Substitutions in a nanobody against a bacterial nucleotidyltransferase domain protein

The target is a bacterial polymerase beta nucleotidyltransferase domain-containing protein.

Target sequence: MDHMIVQCLREAVPDLLAVYRFGSFGTDAERLESDLDIAFLAEASPSHVKRWRLAQEMATMFGREVDLIDLAQATTVFRMQVIAHGRRIWCADEVRVETYADYVFSSYARLNEERRWILQDIRERGNIYGG

Starting nanobody, numbered sequentially along the chain: EVQLVESGGGLVKPGGSLRLSCAASGFTFSDSFMFWFRQAPGKEREFVSAISGDGFTYYADSVKGRFTISRDNAKNSLYLQMNSLRAEDTAVYYCVTTIRVGGWLDLYWGQGTLVTVSS

All structures and outcomes here are computed by a structure prediction model rather than measured, and real binding may differ.

Trial 1. The starting nanobody receives R100→L/G103→L in CDR3, where both original residues only graze target Q81. The pair is predicted to be advantageous and gives the current lead. L100 lightly contacts target Q81 and H85, L103 finds no steady partner, and binder T98 trades its hydrogen bond to target H85 for packing against M80 and H85. Less polar side chains may reseat the loop, but neither substitution can be credited alone.

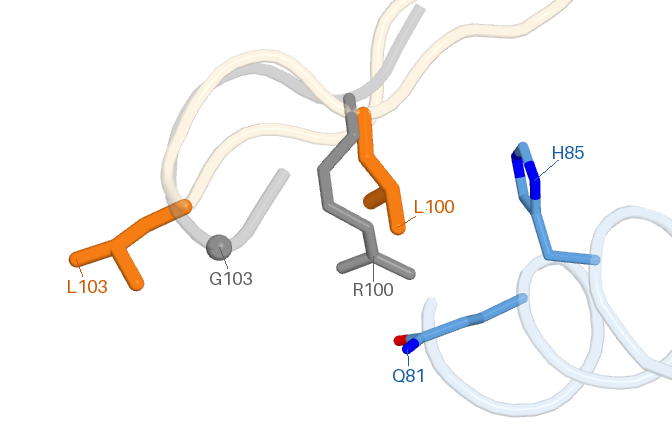
R100→L/G103→L near target Q81 and H85, with old side chains gray, new ones orange and target residues blue. In every panel, a dashed line is a polar contact in that particular model; the text counts only contacts that most of the models share.

Trial 2. F56→E puts an acid in CDR2, replacing a ring that brushes target R88. The variant is far inferior to the current lead by the score, and the model cannot place it reliably. Although glutamate could in principle pair with arginine, this position may need a nonpolar surface instead.

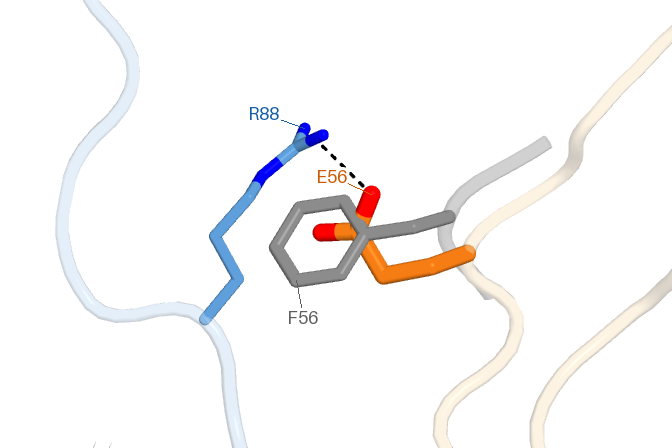
F56→E beside target R88.

Trial 3. F35→Y adds a hydroxyl to a CDR1 ring that rests against target M80 and F105. This is computed to be highly unfavorable, and no dependable complex emerges. The hydroxyl probably lacks room or a hydrogen-bonding partner among these nonpolar side chains.

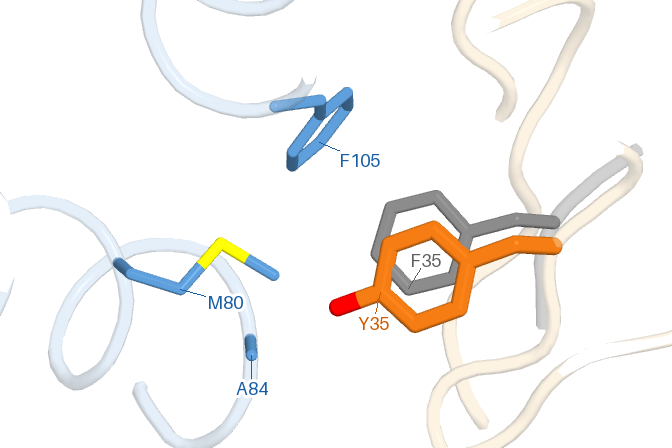
F35→Y with target M80, A84 and F105.

Trial 4. L105→H alters a CDR3 leucine that lies against target M80, Q81, H85 and Y108 and makes a backbone hydrogen bond to Y108. The substitution is predicted to be damaging. The binding mode becomes uncertain, but a flat, polar imidazole plausibly fills this site less well than leucine.

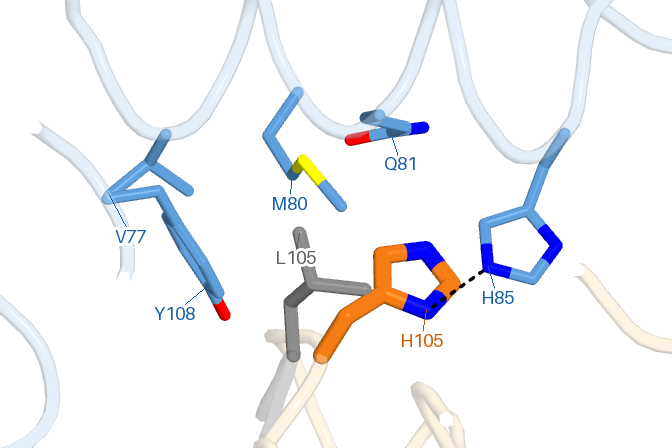
L105→H among target V77, M80, Q81, H85 and Y108.

Trial 5. F56→I exchanges the CDR2 ring at the edge of target R88 for a branched aliphatic group. Superior by the score, this variant becomes the current lead. I56 packs against R88, which suggests that its compact shape fits the arginine's hydrocarbon stem better than the ring does.

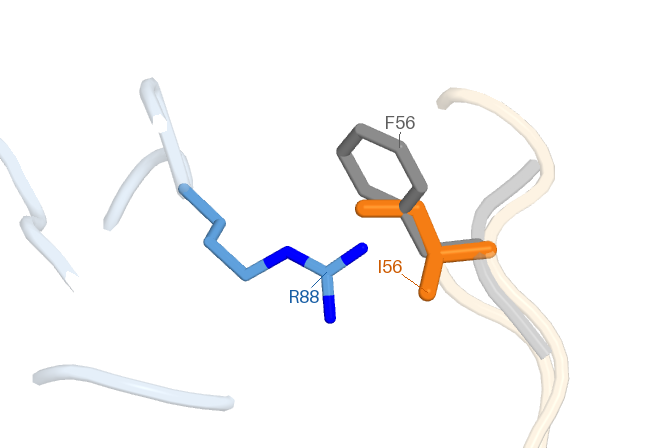
F56→I beside target R88.

Trial 6. D106→T removes the CDR3 carboxylate that forms a salt bridge with target R115. The result is computed to be unfavorable. T106 only skims target Y108, N112 and R115, while binder W104 gains packing against target V77, Y108 and L111. That packing apparently cannot repay the loss of the charge pair and of several contacts elsewhere.

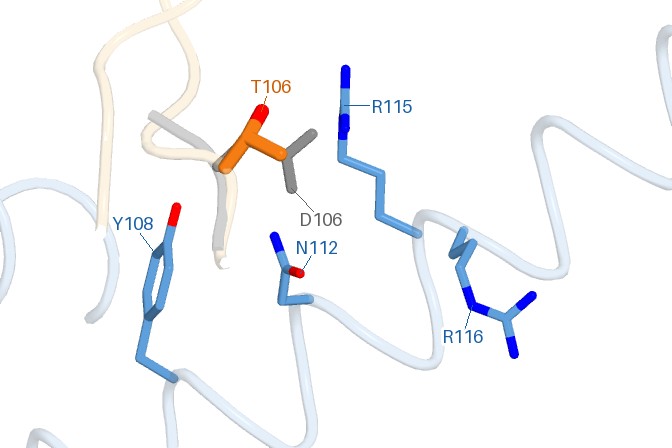
D106→T with target Y108, N112, R115 and R116.

Trial 7. W104→F shrinks a CDR3 aromatic residue that leans on target R115. The change is predicted to be advantageous and is carried into the current lead. F104 has no persistent target contact, and a salt bridge between binder R45 and target E113 disappears, so the contacts do not explain the gain.

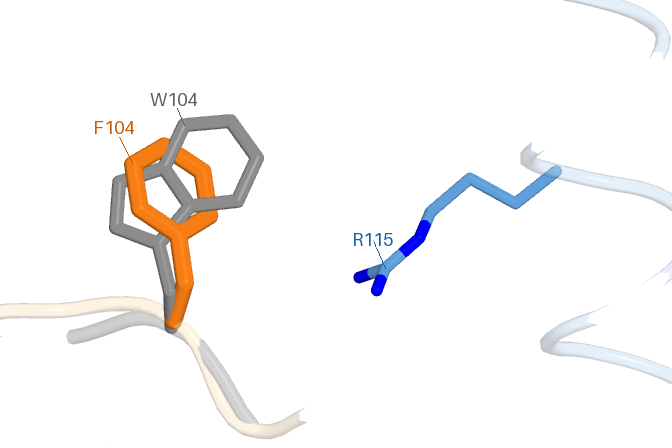
W104→F near target R115.

Trial 8. F33→L replaces the CDR1 ring that covers target I83, A84 and F105. By the score, the variant is markedly inferior, and its position on the target is unresolved. Leucine is also hydrophobic, so the patch probably requires the breadth or flatness of a phenyl ring.

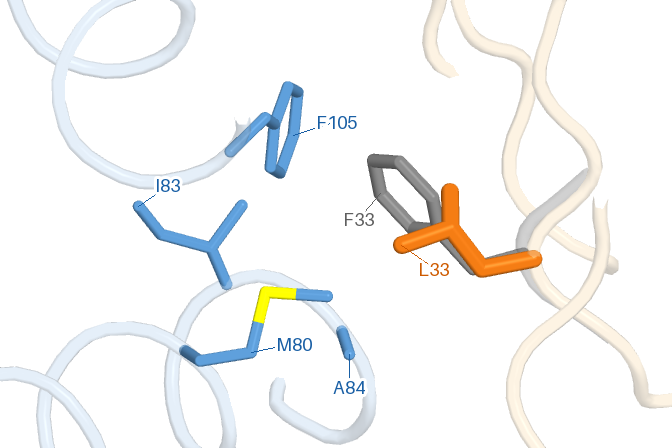
F33→L with target M80, I83, A84 and F105.

Trial 9. L105→Y enlarges the CDR3 leucine, which in the current lead nestles against target V77, M80, Q81 and Y108, with backbone hydrogen bonds to Y108 and R115. This is predicted to be severely damaging. Tyrosine keeps the bond to Y108 but packs only against Q81 and H85. It seems too large for the nonpolar recess that leucine occupies.

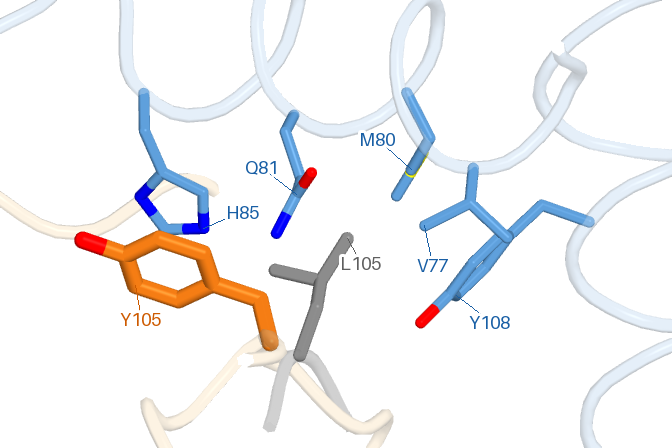
L105→Y among target V77, M80, Q81, H85 and Y108.

Trial 10. F33→I puts a beta-branched residue in place of the CDR1 ring on target I83, A84 and F105. The substitution is computed to be strongly unfavorable. I33 still meets A84 and F105 but loses I83, and binder D106 loses a salt bridge to target R116. As with leucine, a smaller aliphatic group appears unable to span the patch.

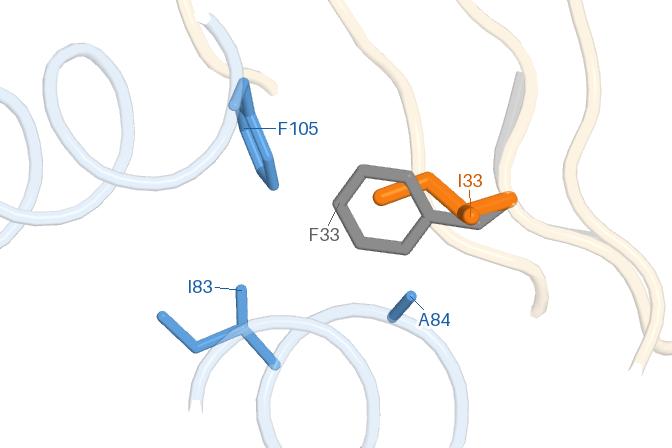
F33→I with target I83, A84 and F105.

Trial 11. Y58→W widens a CDR2 side chain that sits against target E98, A101 and F105. The variant is far inferior by the score and has no trustworthy docked arrangement. The indole may be too bulky here, although loss of the hydroxyl could also matter.

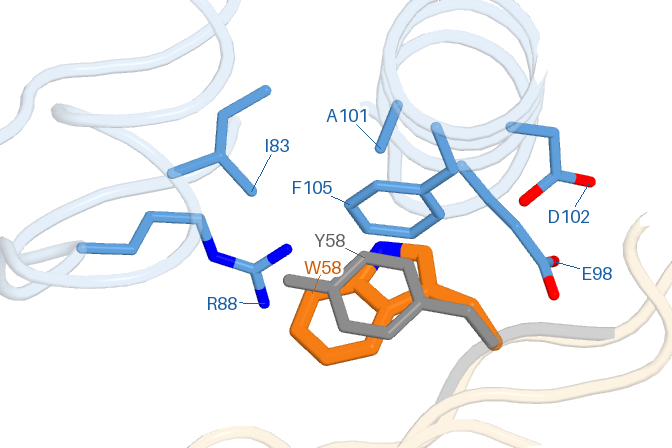
Y58→W laid onto the earlier design's pose, with target I83, R88, E98, A101, D102 and F105.

Trial 12. D54→E lengthens a CDR2 acid in marginal contact with target R87. The substitution is predicted to be tolerated, with essentially no change, and is not carried forward. E54 likewise hardly reaches R87, so the length of this peripheral side chain seems to matter little.

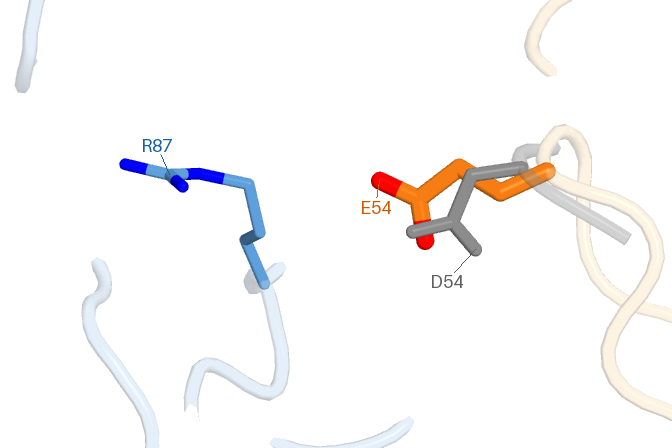
D54→E beside target R87.

Trial 13. L105→N introduces an amide where the CDR3 leucine contacts target V77, M80, Q81 and Y108. It is computed to be unfavorable. N105 retains the Y108 contacts and hydrogen-bonds to target H85, but gives up V77, M80 and Q81. The new polar bond is probably a poor exchange for buried hydrocarbon surface.

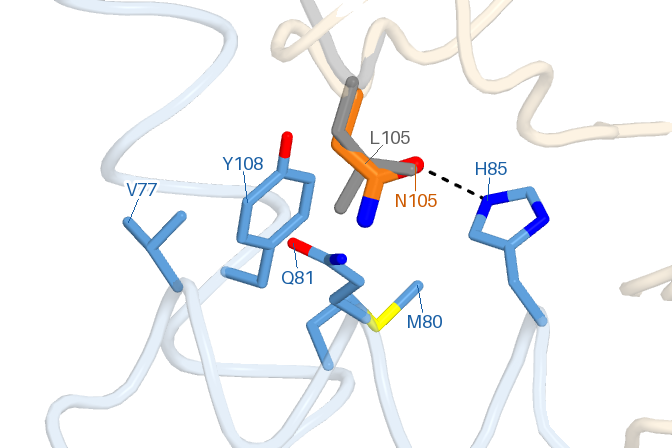
L105→N among target V77, M80, Q81, H85 and Y108.

Trial 14. F35→Y/L105→F changes both the CDR1 ring on target M80 and F105 and the CDR3 leucine on target V77, M80, Q81 and Y108. Together they are predicted to be very damaging, leaving no reliable model of the complex. F35→Y alone carries a large penalty in trial 3, so the effect of phenylalanine at binder position 105 cannot be separated out.

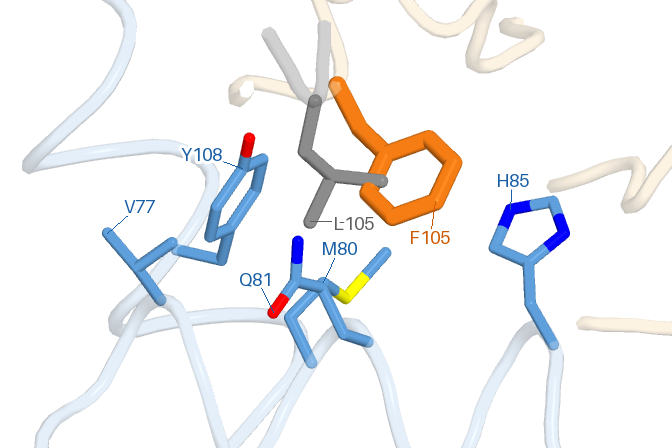
L105→F among target V77, M80, Q81, H85 and Y108.

Trial 15. L100→S shortens a CDR3 residue that now packs against target Q81 and H85. By the score, this is greatly inferior. S100 keeps only a faint contact with H85, binder T98 loses its packing there, and the hydrogen bonds of binder L105 and D106 shift or break. Leucine may therefore both cover the target surface and brace the loop.

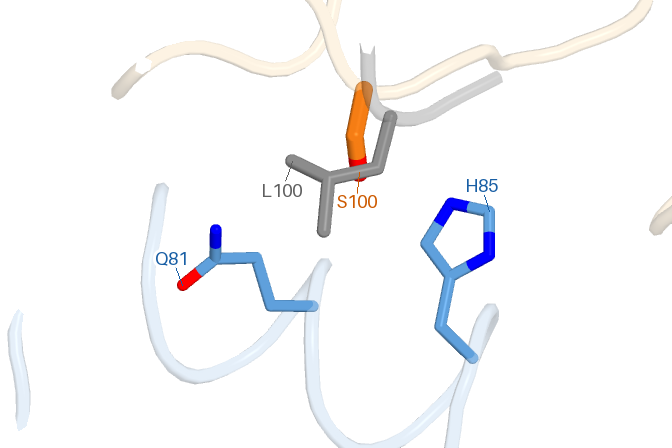
L100→S near target Q81 and H85.

Trial 16. F33→Y/L105→N adds polarity to the CDR1 ring on target I83, A84 and F105 and to the CDR3 position facing target V77, M80, Q81 and Y108. The combination is computed to be highly unfavorable, and its placement is uncertain. Because L105→N alone costs less in trial 13, the hydroxyl at position 33 probably adds a penalty on this nonpolar patch.

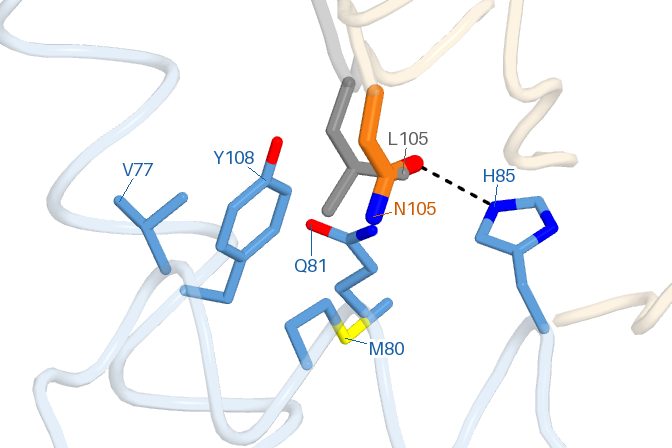
The L105→N substitution of the pair, with target V77, M80, Q81, H85 and Y108.

Trial 17. L105→R places a long, charged side chain where the CDR3 leucine meets target V77, M80, Q81 and Y108. The substitution is predicted to be severely damaging. R105 keeps the backbone bond to Y108 but lies against target F25 and H85, hydrogen-bonding to the latter. Its length and charge likely exclude it from the leucine's recess.

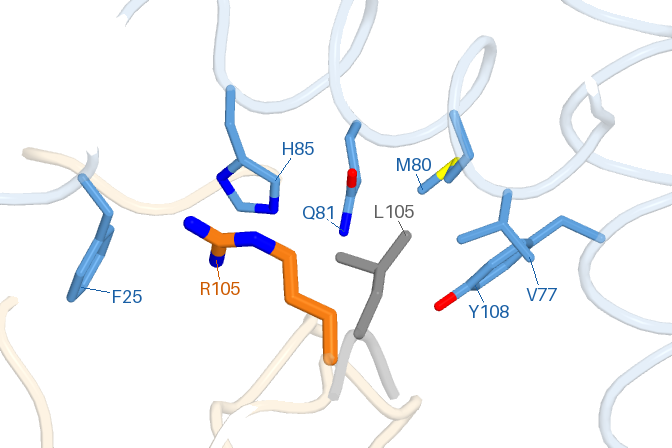
L105→R among target F25, V77, M80, Q81, H85 and Y108.

The best design overall is the lead from trial 7, carrying F56→I/R100→L/G103→L/W104→F. It is far superior to the start by the score, and its interface is predicted with confidence.

Final sequence: EVQLVESGGGLVKPGGSLRLSCAASGFTFSDSFMFWFRQAPGKEREFVSAISGDGITYYADSVKGRFTISRDNAKNSLYLQMNSLRAEDTAVYYCVTTILVGLFLDLYWGQGTLVTVSS

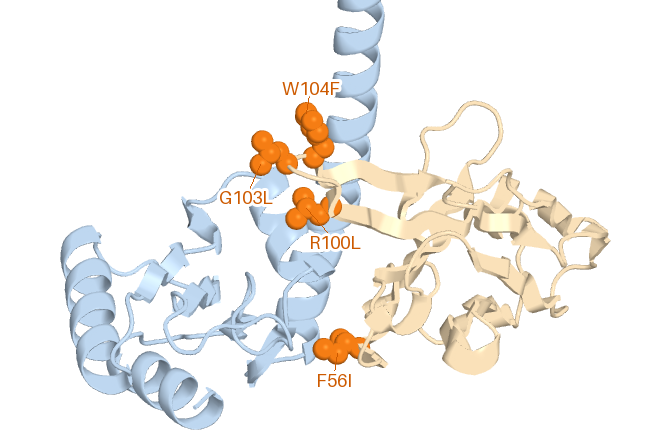
The final complex, with the target pale blue, the binder pale orange and side chains that differ from the start as orange spheres.

The predictions favor a binder that surrounds target F105 with closely fitted aromatic rings: phenylalanine at binder positions 33 and 35 and tyrosine at 58, joined by the untested framework residue F47. In CDR3, they favor leucine at 105 for the recess formed by target V77, M80, Q81 and Y108, and leucine at 100 over target Q81 and H85. Aspartate at binder 106 suits the basic stretch at target R115 and R116.

Around this core, isoleucine is preferred at binder 56 against target R88, and phenylalanine over tryptophan at 104, while 54 accepts either acid. Binder E44 and K64 form modelled salt bridges with target R110 and E98, respectively, though no trial tests their importance.

The predictions argue against aliphatic replacements at binder 33, a hydroxyl at 35 and probably at 33, glutamate at 56, tryptophan at 58, serine at 100 and loss of the charge at 106. At 105, polar residues of about leucine's size fare poorly, and the longer tyrosine and arginine fare worse still.